User: How can a minibinder grip a site where exposed strand backbone and aromatic rings lie among charged side chains? The target is a DUF427 domain-containing protein from Bauldia litoralis.

Target: MKIKPVDHRVRILRDGVTIGNSTDAVRLFEVGTDFHEPVFYLPKTDVTPRVVASGRMTHCPLKGEAATLDLRDSSGRVIVTDIAWAYTAAHHFAAALTDRVGFLAGEVTVEEMAR

Starting binder: MTIRISVSLRITAKSKEEAKEIIKEFAKLLGVDYDDDDDDDYVVLEGYFDIGNQKVYVYAAMGKEYDDEDKKYNLFINIIFVFLPPN

Modelled complex:
């Protein structure tokens, strides 16, 4: 497992709406016999405040404890459950993911562009 | 829509050291930096280059698996070219 800075812009979209936009994203590379799509983690300050904690937690033995996050509309109604997650207590080899938000690939579109 | 082209390669190496030399040669051919963070089972190459006026980000992720039956390493290389439009 390797975590590398992304030196270009990454935008996260849901239904054509930008919910994250960062030039300080990192990319998580996980080894395996199958190719996995890149997983981007954006600083939480680069993610829309409409992505909020759901009150649920998950545990990854390798990465640590993560809060699951939902997307809300302007009225506060949850419109997408479990769209994202944020590590609240990352293990030492995943410490760079602390205070960052990862997104569920099937719920978002990722755009990459020059800075 | 971001255009990505991926290439997956499998190569056999006799040792961990031979596997690293293969990675170094790929980095030279691609014209990207060799980012050898450690000597573990996972190596990442990455860099930026231009094809004409098109900026491209390239990364290659390589894992290795020891085949105990054949006494050799199987090297898995995934190379991704990401075409970056101007911001």
């Amino acid at each position: 497992m390797k975590i590398k800075p992304v030196d270009h812009r990454v935008r996260i979209l849901r239904d054509g709406v930008t919910i994250g936009n960062s030039t300080d994203a990192v990319r998580l590379f996980e080894v395996g016999t199958d190719f996995h799509e890149p997983v981007f983690y954006l600083p939480k300050t680069d993610v829309t405040p409409r992505v909020v904690a759901s009150g649920r937690m998950t545990h990854c033995p390798l990465k640590g404890e993560a809060a699951t996050l939902d997307l809300r509309d302007s009225s506060g109604r949850v419109i997408v459950t479990d769209i994202a997650w944020a590590y609240t207590a990352a293990h030492h080899f995943a410490a760079a993911l602390t205070d960052r938000v990862g997104f569920l690939a099937g719920e978002v579109t990722v755009e990459e562009m020059a800075r | 829509m971001t255009i990505r082209i991926s290439v997956s390669l499998r190569i056999t190496a006799k040792s961990k050291e031979e596997a690293k030399e293969i990675i170094k040669e790929f980095a030279k051919l691609l014209g990207v930096d060799y980012d050898d963070d450690d000597d573990d089972d996972y190596v990442v190459l990455e860099g930026y280059f231009d094809i004409g006026n098109q900026k491209v980000y390239v990364y290659a992720a390589m894992g290795k698996e020891y085949d105990d039956e054949d006494k050799k390493y199987n090297l898995f290389i995934n190379i991704i070219f990401v075409f970056l439009p101007p911001n």

Expert: It has to cover nonpolar surface while giving buried polar groups new partners. Every structure and binding outcome here is computed, with no affinity measurement behind it.

User: Substituted residues always belong to the binder, and the partners I name belong to the target. Gly63, in the third strand, has no steady partner. Is Gly63→Leu predicted to be neutral for binding?

Expert: No, it's predicted to be strongly beneficial and becomes the current lead. Leucine rests against the target's Val31, probably covering nonpolar surface that glycine, lacking a side chain, leaves exposed.

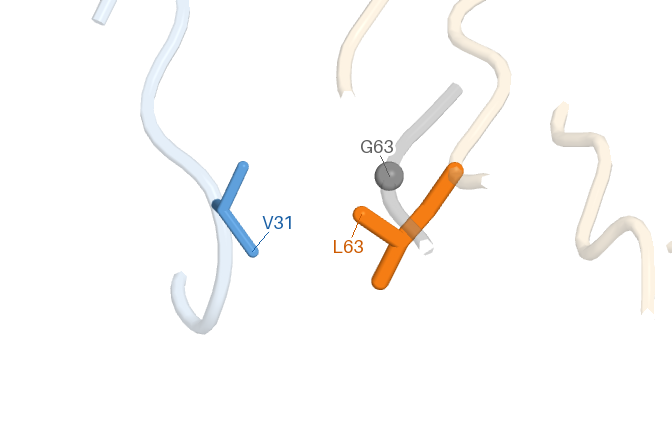
Gly63→Leu beside target Val31, with the old residue gray, the new one orange and the target blue. The close-ups each come from a single predicted structure, whose polar contacts are dashed; the text counts only contacts that most of the models share.

User: In the second strand, Tyr42 hydrogen-bonds through its backbone to Lys2 and lies against Lys2, Phe29, Glu30 and Val31. Tyr48 hydrogen-bonds and packs with Asp7 and His8. Terminal Asn87 meets Arg9 and Arg115. Is modelled binding enhanced by Tyr42→Asp, Tyr48→Glu and Asn87→Gln?

Expert: No, greatly diminished, and no reliable pose emerges. Replacing broad rings with acids near the target's own acids is a plausible cause.

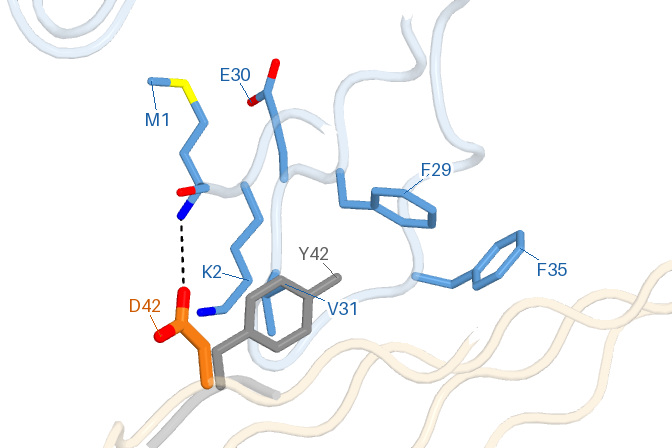
Tyr42→Asp with target Lys2, Phe29, Glu30 and Val31.

User: Loop residue Thr2 hydrogen-bonds to Glu112's backbone. True or false: Thr2→His with Tyr42→Val, at that same ring, strengthens predicted binding.

Expert: False; it gets much weaker. Histidine only grazes the target's Glu112. Valine keeps the backbone bond and touches Val31 but misses Phe29 and Glu30, presumably for lack of reach. Either loss could matter.

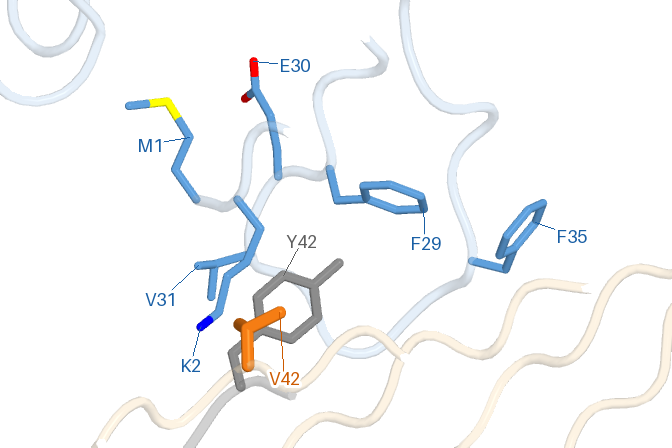
Tyr42→Val with target Lys2, Phe29, Glu30 and Val31.

User: Leu84, in the tail, nestles against His8, Glu112 and Met113, while Tyr48 holds Asp7 and His8. Is Tyr48→Thr with Leu84→Val expected to enhance or reduce affinity?

Expert: Expected to reduce it sharply, leaving the pose uncertain. Both side chains shrink, which may uncover the target's His8.

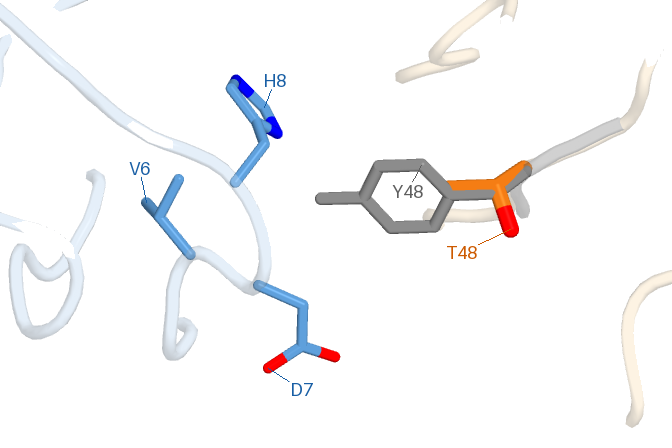
Tyr48→Thr, laid onto the earlier pose, with target Val6, Asp7 and His8.

User: Is Leu84→Ile alone, against the same partners, neutral in the predictions?

Expert: No, it's predicted to be very detrimental. Isoleucine keeps those partners and adds the target's Ala114, though binder Asn87 loses Arg9. The contacts hardly explain so large a drop; branching nearer the backbone may fit the tail poorly.

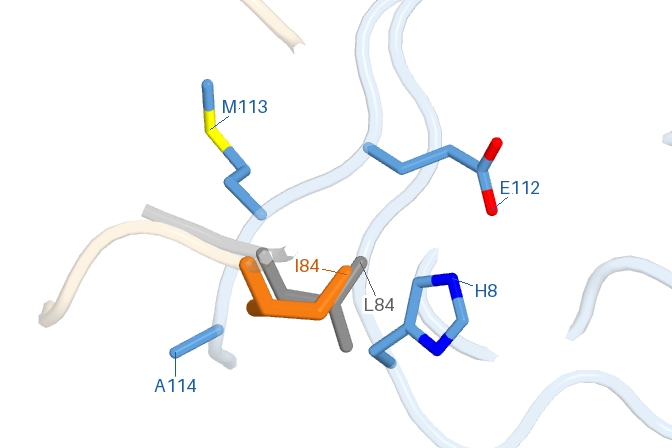
Leu84→Ile with target His8, Glu112, Met113 and Ala114.

User: Glu46, in the second strand, leans on Lys4. Is predicted binding enhanced by Glu46→Arg?

Expert: No, severely diminished, with no trustworthy placement. Reversing the charge beside the target's lysine probably introduces repulsion.

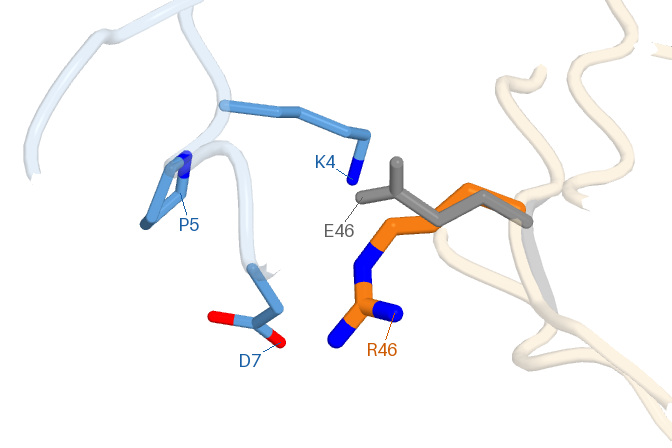
Glu46→Arg, laid onto the earlier pose, with target Lys4, Pro5 and Asp7.

User: Glu46 touches Lys4, Leu63 touches Val31, and Asn78, in the fourth strand, touches Phe35. True or false: Glu46→Phe, Leu63→Glu and Asn78→Phe together strengthen computed binding.

Expert: False; it gets far weaker, and the complex is not confidently modelled. Putting a charge against the target's Val31 looks costly, but the blame can't be divided.

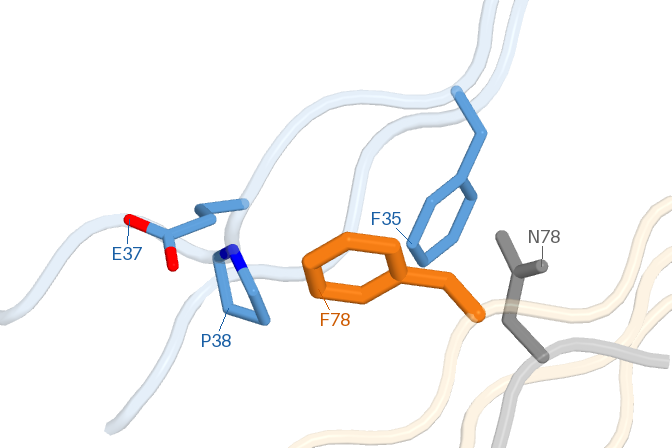
Asn78→Phe with target Phe35, Glu37 and Pro38.

User: Ile80, in the fourth strand, only brushes Phe35, as the tail's Pro86 does Ala114. Tyr48 still holds Asp7 and His8. Is Tyr48→Gln with Ile80→Trp and Pro86→Phe expected to enhance or reduce affinity?

Expert: Expected to reduce it greatly. Tryptophan reaches the target's Glu37 and Pro38, but the glutamine and phenylalanine find no lasting partners. The pose shifts, and binder Tyr42 loses its backbone bond. Tryptophan's bulk or the missing tyrosine could be responsible.

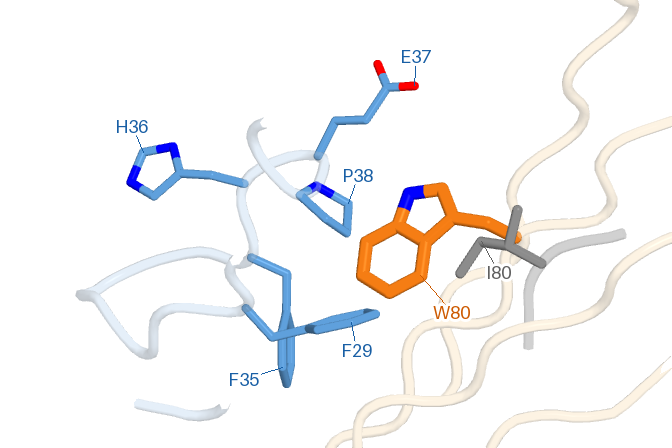
Ile80→Trp with target Phe35, Glu37 and Pro38.

User: Tyr42 spans Lys2 and Phe29 through Val31, whereas Phe76, in the fourth strand, has no steady contact. Is Tyr42→Phe with Phe76→Lys predicted to be neutral?

Expert: No, it's predicted to be beneficial, and both join the current lead. The new ring keeps tyrosine's contacts and adds the target's Phe35, so the hydroxyl seems dispensable. Lysine forms a salt bridge with Asp34 and also lies against Phe35, suiting a loop that is both acidic and aromatic. Neither substitution can claim sole credit.

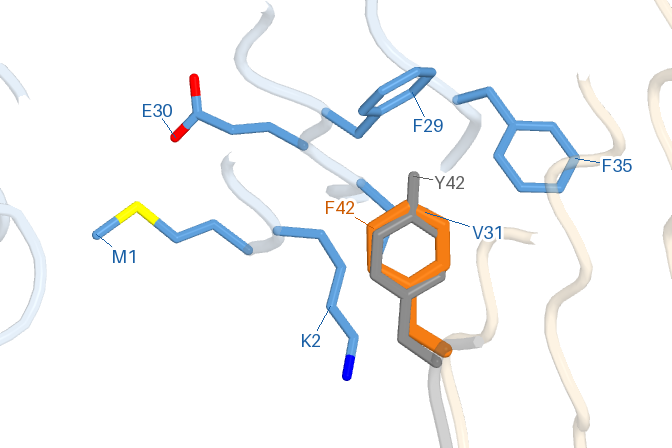
Tyr42→Phe with target Lys2, Phe29, Val31 and Phe35.

User: In the third strand, Lys55 skims Ala114 and Ala61 touches Phe35. The tail's Pro85 packs against Met113 and shares a backbone hydrogen bond with Ala114. Is modelled binding enhanced by Lys55→Glu, Ala61→Gln and Pro85→Leu?

Expert: Yes, enhanced, and all three enter the current lead. Glutamate pairs with the target's Arg115 and bonds to its backbone, while glutamine extends to Phe29. Leucine adds packing with Glu111 and a backbone bond to Glu112, plausibly because it has the amide hydrogen proline lacks. Binder Asn87 loses its arginine contacts, yet the combination gains.

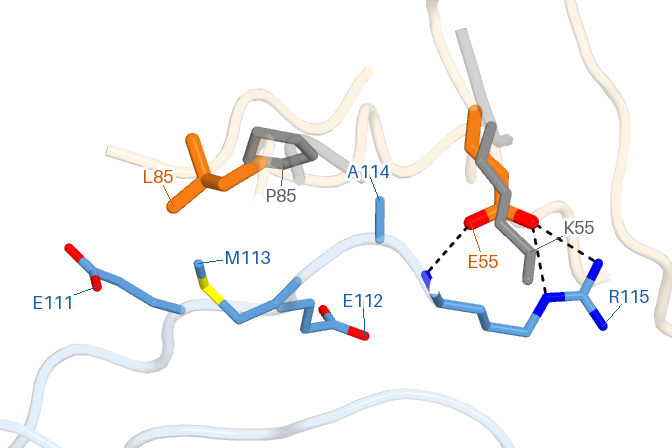
Pro85→Leu and Lys55→Glu with target Glu111 through Arg115.

User: Val44, in the second strand, sits against Lys2, Lys4 and Phe29. Leu84 now touches Ala114 too. True or false: Val44→Glu with Leu84→Met strengthens predicted binding.

Expert: False; it gets much weaker. Methionine keeps leucine's partners. Glutamate gains a salt bridge with the target's Lys2 but gives up Phe29, as does binder Phe42, and binder Leu63 leaves Val31. The ion pair may not repay the lost nonpolar packing, though methionine could contribute.

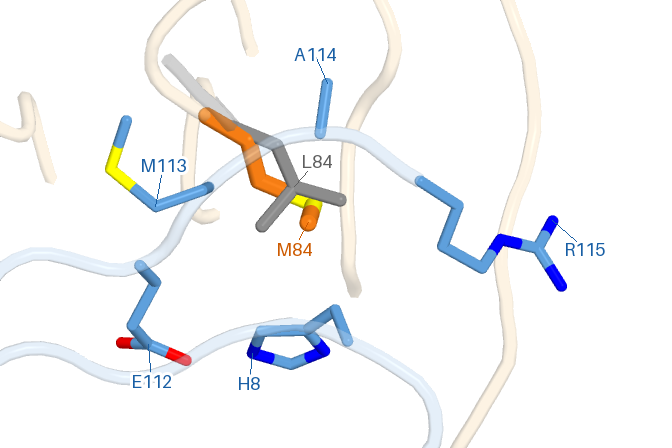
Leu84→Met with target His8, Glu112, Met113 and Ala114.

User: Glu46 still rests on Lys4. Is Glu46→Phe by itself expected to enhance or reduce affinity?

Expert: Expected to reduce it. The ring still touches the target's Lys4, but binder Arg4 trades its bonds with Val110 and Glu112 for Glu37. As with arginine, removing the negative charge near that lysine may hurt.

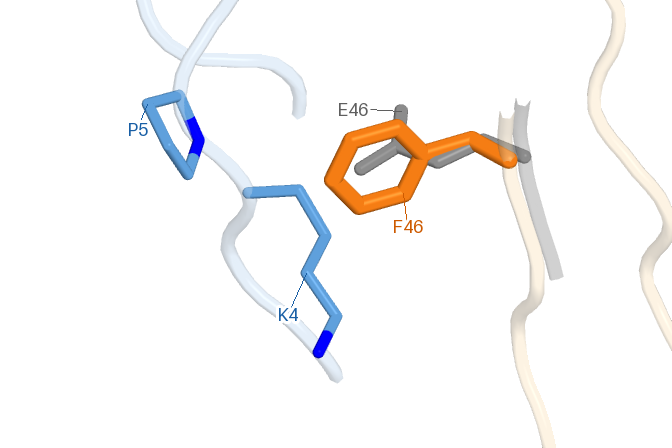
Glu46→Phe with target Lys4 and Pro5.

User: Ser8, in the first strand, has no steady partner, and Gln61 lies against Phe29 and Phe35. Is Ser8→Asn with Gln61→Glu neutral for predicted binding?

Expert: Yes, about neutral, so the current lead stays. Asparagine also finds no partner, and glutamate touches the same target rings, suggesting that reach matters more than charge there.

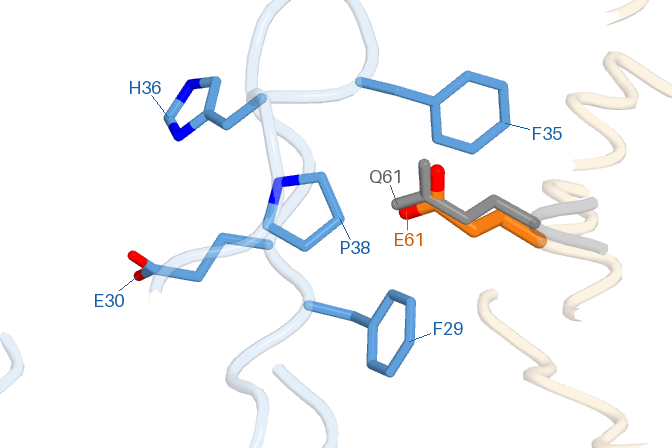
Gln61→Glu with target Phe29 and Phe35.

User: Val43, in the second strand, makes no regular contact. Met62, in the third, grazes Phe35, which Asn78 packs against. Is computed binding enhanced by Val43→Asp, Met62→Phe and Asn78→Lys?

Expert: No, greatly diminished, without a dependable pose. Aspartate is a poor strand former and might unsettle the binder's sheet, or the larger residues might crowd the target's Phe35.

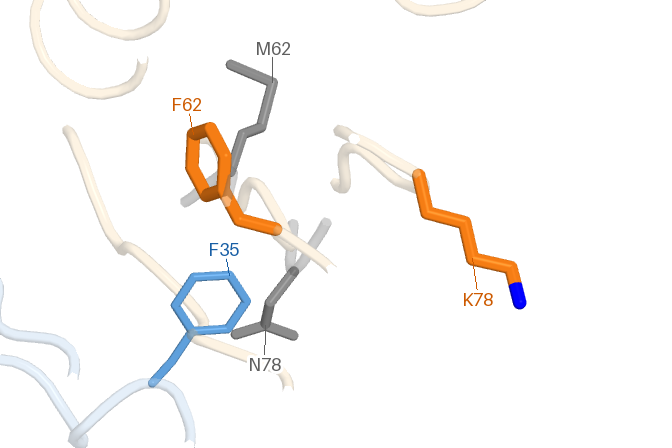
Asn78→Lys and Met62→Phe, laid onto the earlier pose, with target Phe35.

User: Phe42 covers Lys2, Phe29 through Val31, and Phe35. Tyr48 contacts Asp7, His8 and now Arg115. True or false: Phe42→Ala with Tyr48→Glu strengthens modelled binding.

Expert: False; it gets far weaker. Alanine retains only the target's Phe29, and glutamate only a hydrogen bond to His8. The rings' broad coverage is probably what is missed.

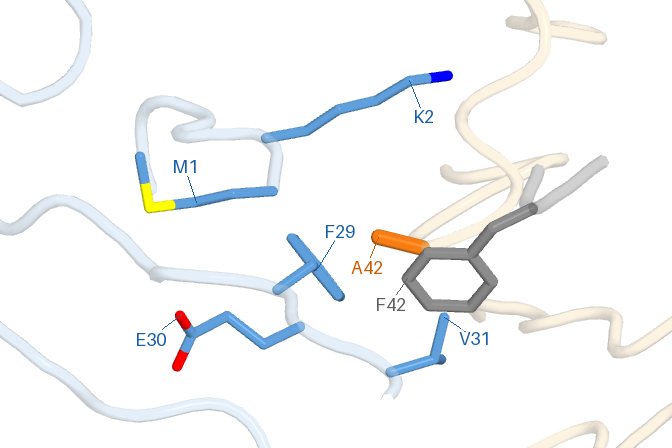
Phe42→Ala, with the old binder laid onto the new pose, beside target Lys2, Phe29, Glu30 and Val31.

User: Leu84 packs against His8 and Glu112 through Ala114. Is Leu84→Gln expected to enhance or reduce affinity?

Expert: Expected to reduce it. Glutamine hydrogen-bonds to the backbone of the target's Glu112 but loses His8, and binder Tyr48 and Glu55 lose their bonds to the target's backbone. Since nonpolar isoleucine also fares badly, leucine's particular shape seems to matter.

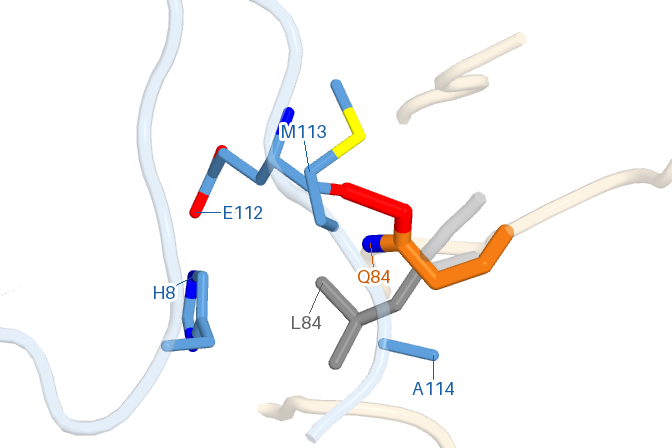
Leu84→Gln with target His8, Glu112, Met113 and Ala114.

User: Asp68, in a loop, has no steady contact. Is Asp68→Lys predicted to be neutral?

Expert: Yes, essentially neutral, and it isn't carried forward. Lysine finds no partner either, probably because it sits too far from the target.

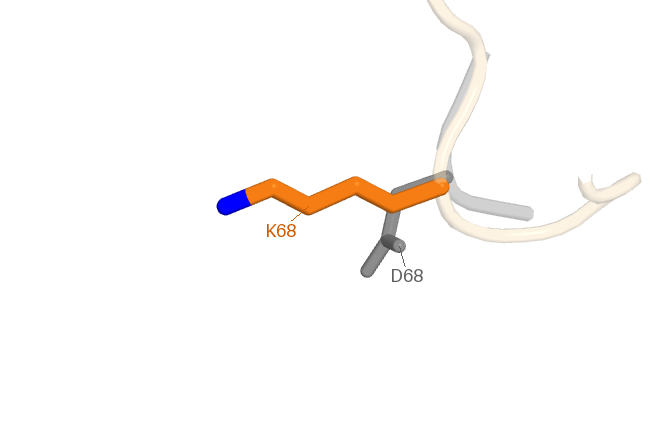
Asp68→Lys, with no target residue close enough to draw.

User: Which design comes out best overall?

Expert: The one carrying Tyr42→Phe, Lys55→Glu, Ala61→Gln, Gly63→Leu, Phe76→Lys and Pro85→Leu. Its predicted binding is far better than the start's, and its interface is confidently modelled.

Final binder: MTIRISVSLRITAKSKEEAKEIIKEFAKLLGVDYDDDDDDDFVVLEGYFDIGNQEVYVYAQMLKEYDDEDKKYNLKINIIFVFLLPN

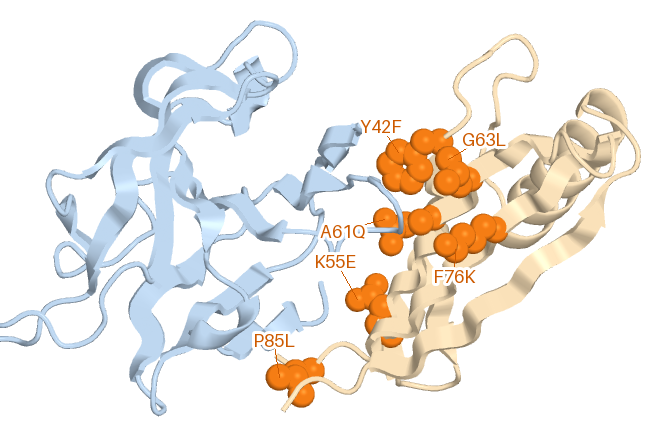
The final complex, target pale blue and binder pale orange, with substituted side chains as orange spheres.

User: What does this target want from a binder?

Expert: The predictions favor nonpolar cover over the target's Phe29, Val31 and Phe35, from an aromatic ring at binder position 42, valine at 44 and leucine at 63, where the benefit is shown in isolation. Around the target's His8, they favor tyrosine at 48 and specifically leucine at 84, although Tyr48 is only ever changed alongside other positions.

They also favor complementary charges, with binder Glu46 near target Lys4, Glu55 at Arg115 and Lys76 at Asp34, and a backbone at binder position 85 that can bond to the target's Glu112 and Ala114. The evidence for 55, 76 and 85 comes from combined steps.

They disfavor shrinking the rings at 42 and 48, putting acids at 44 or 63, removing the acid at 46, and reshaping Leu84. A new hydrogen bond or salt bridge doesn't ensure better predicted binding when existing packing is lost.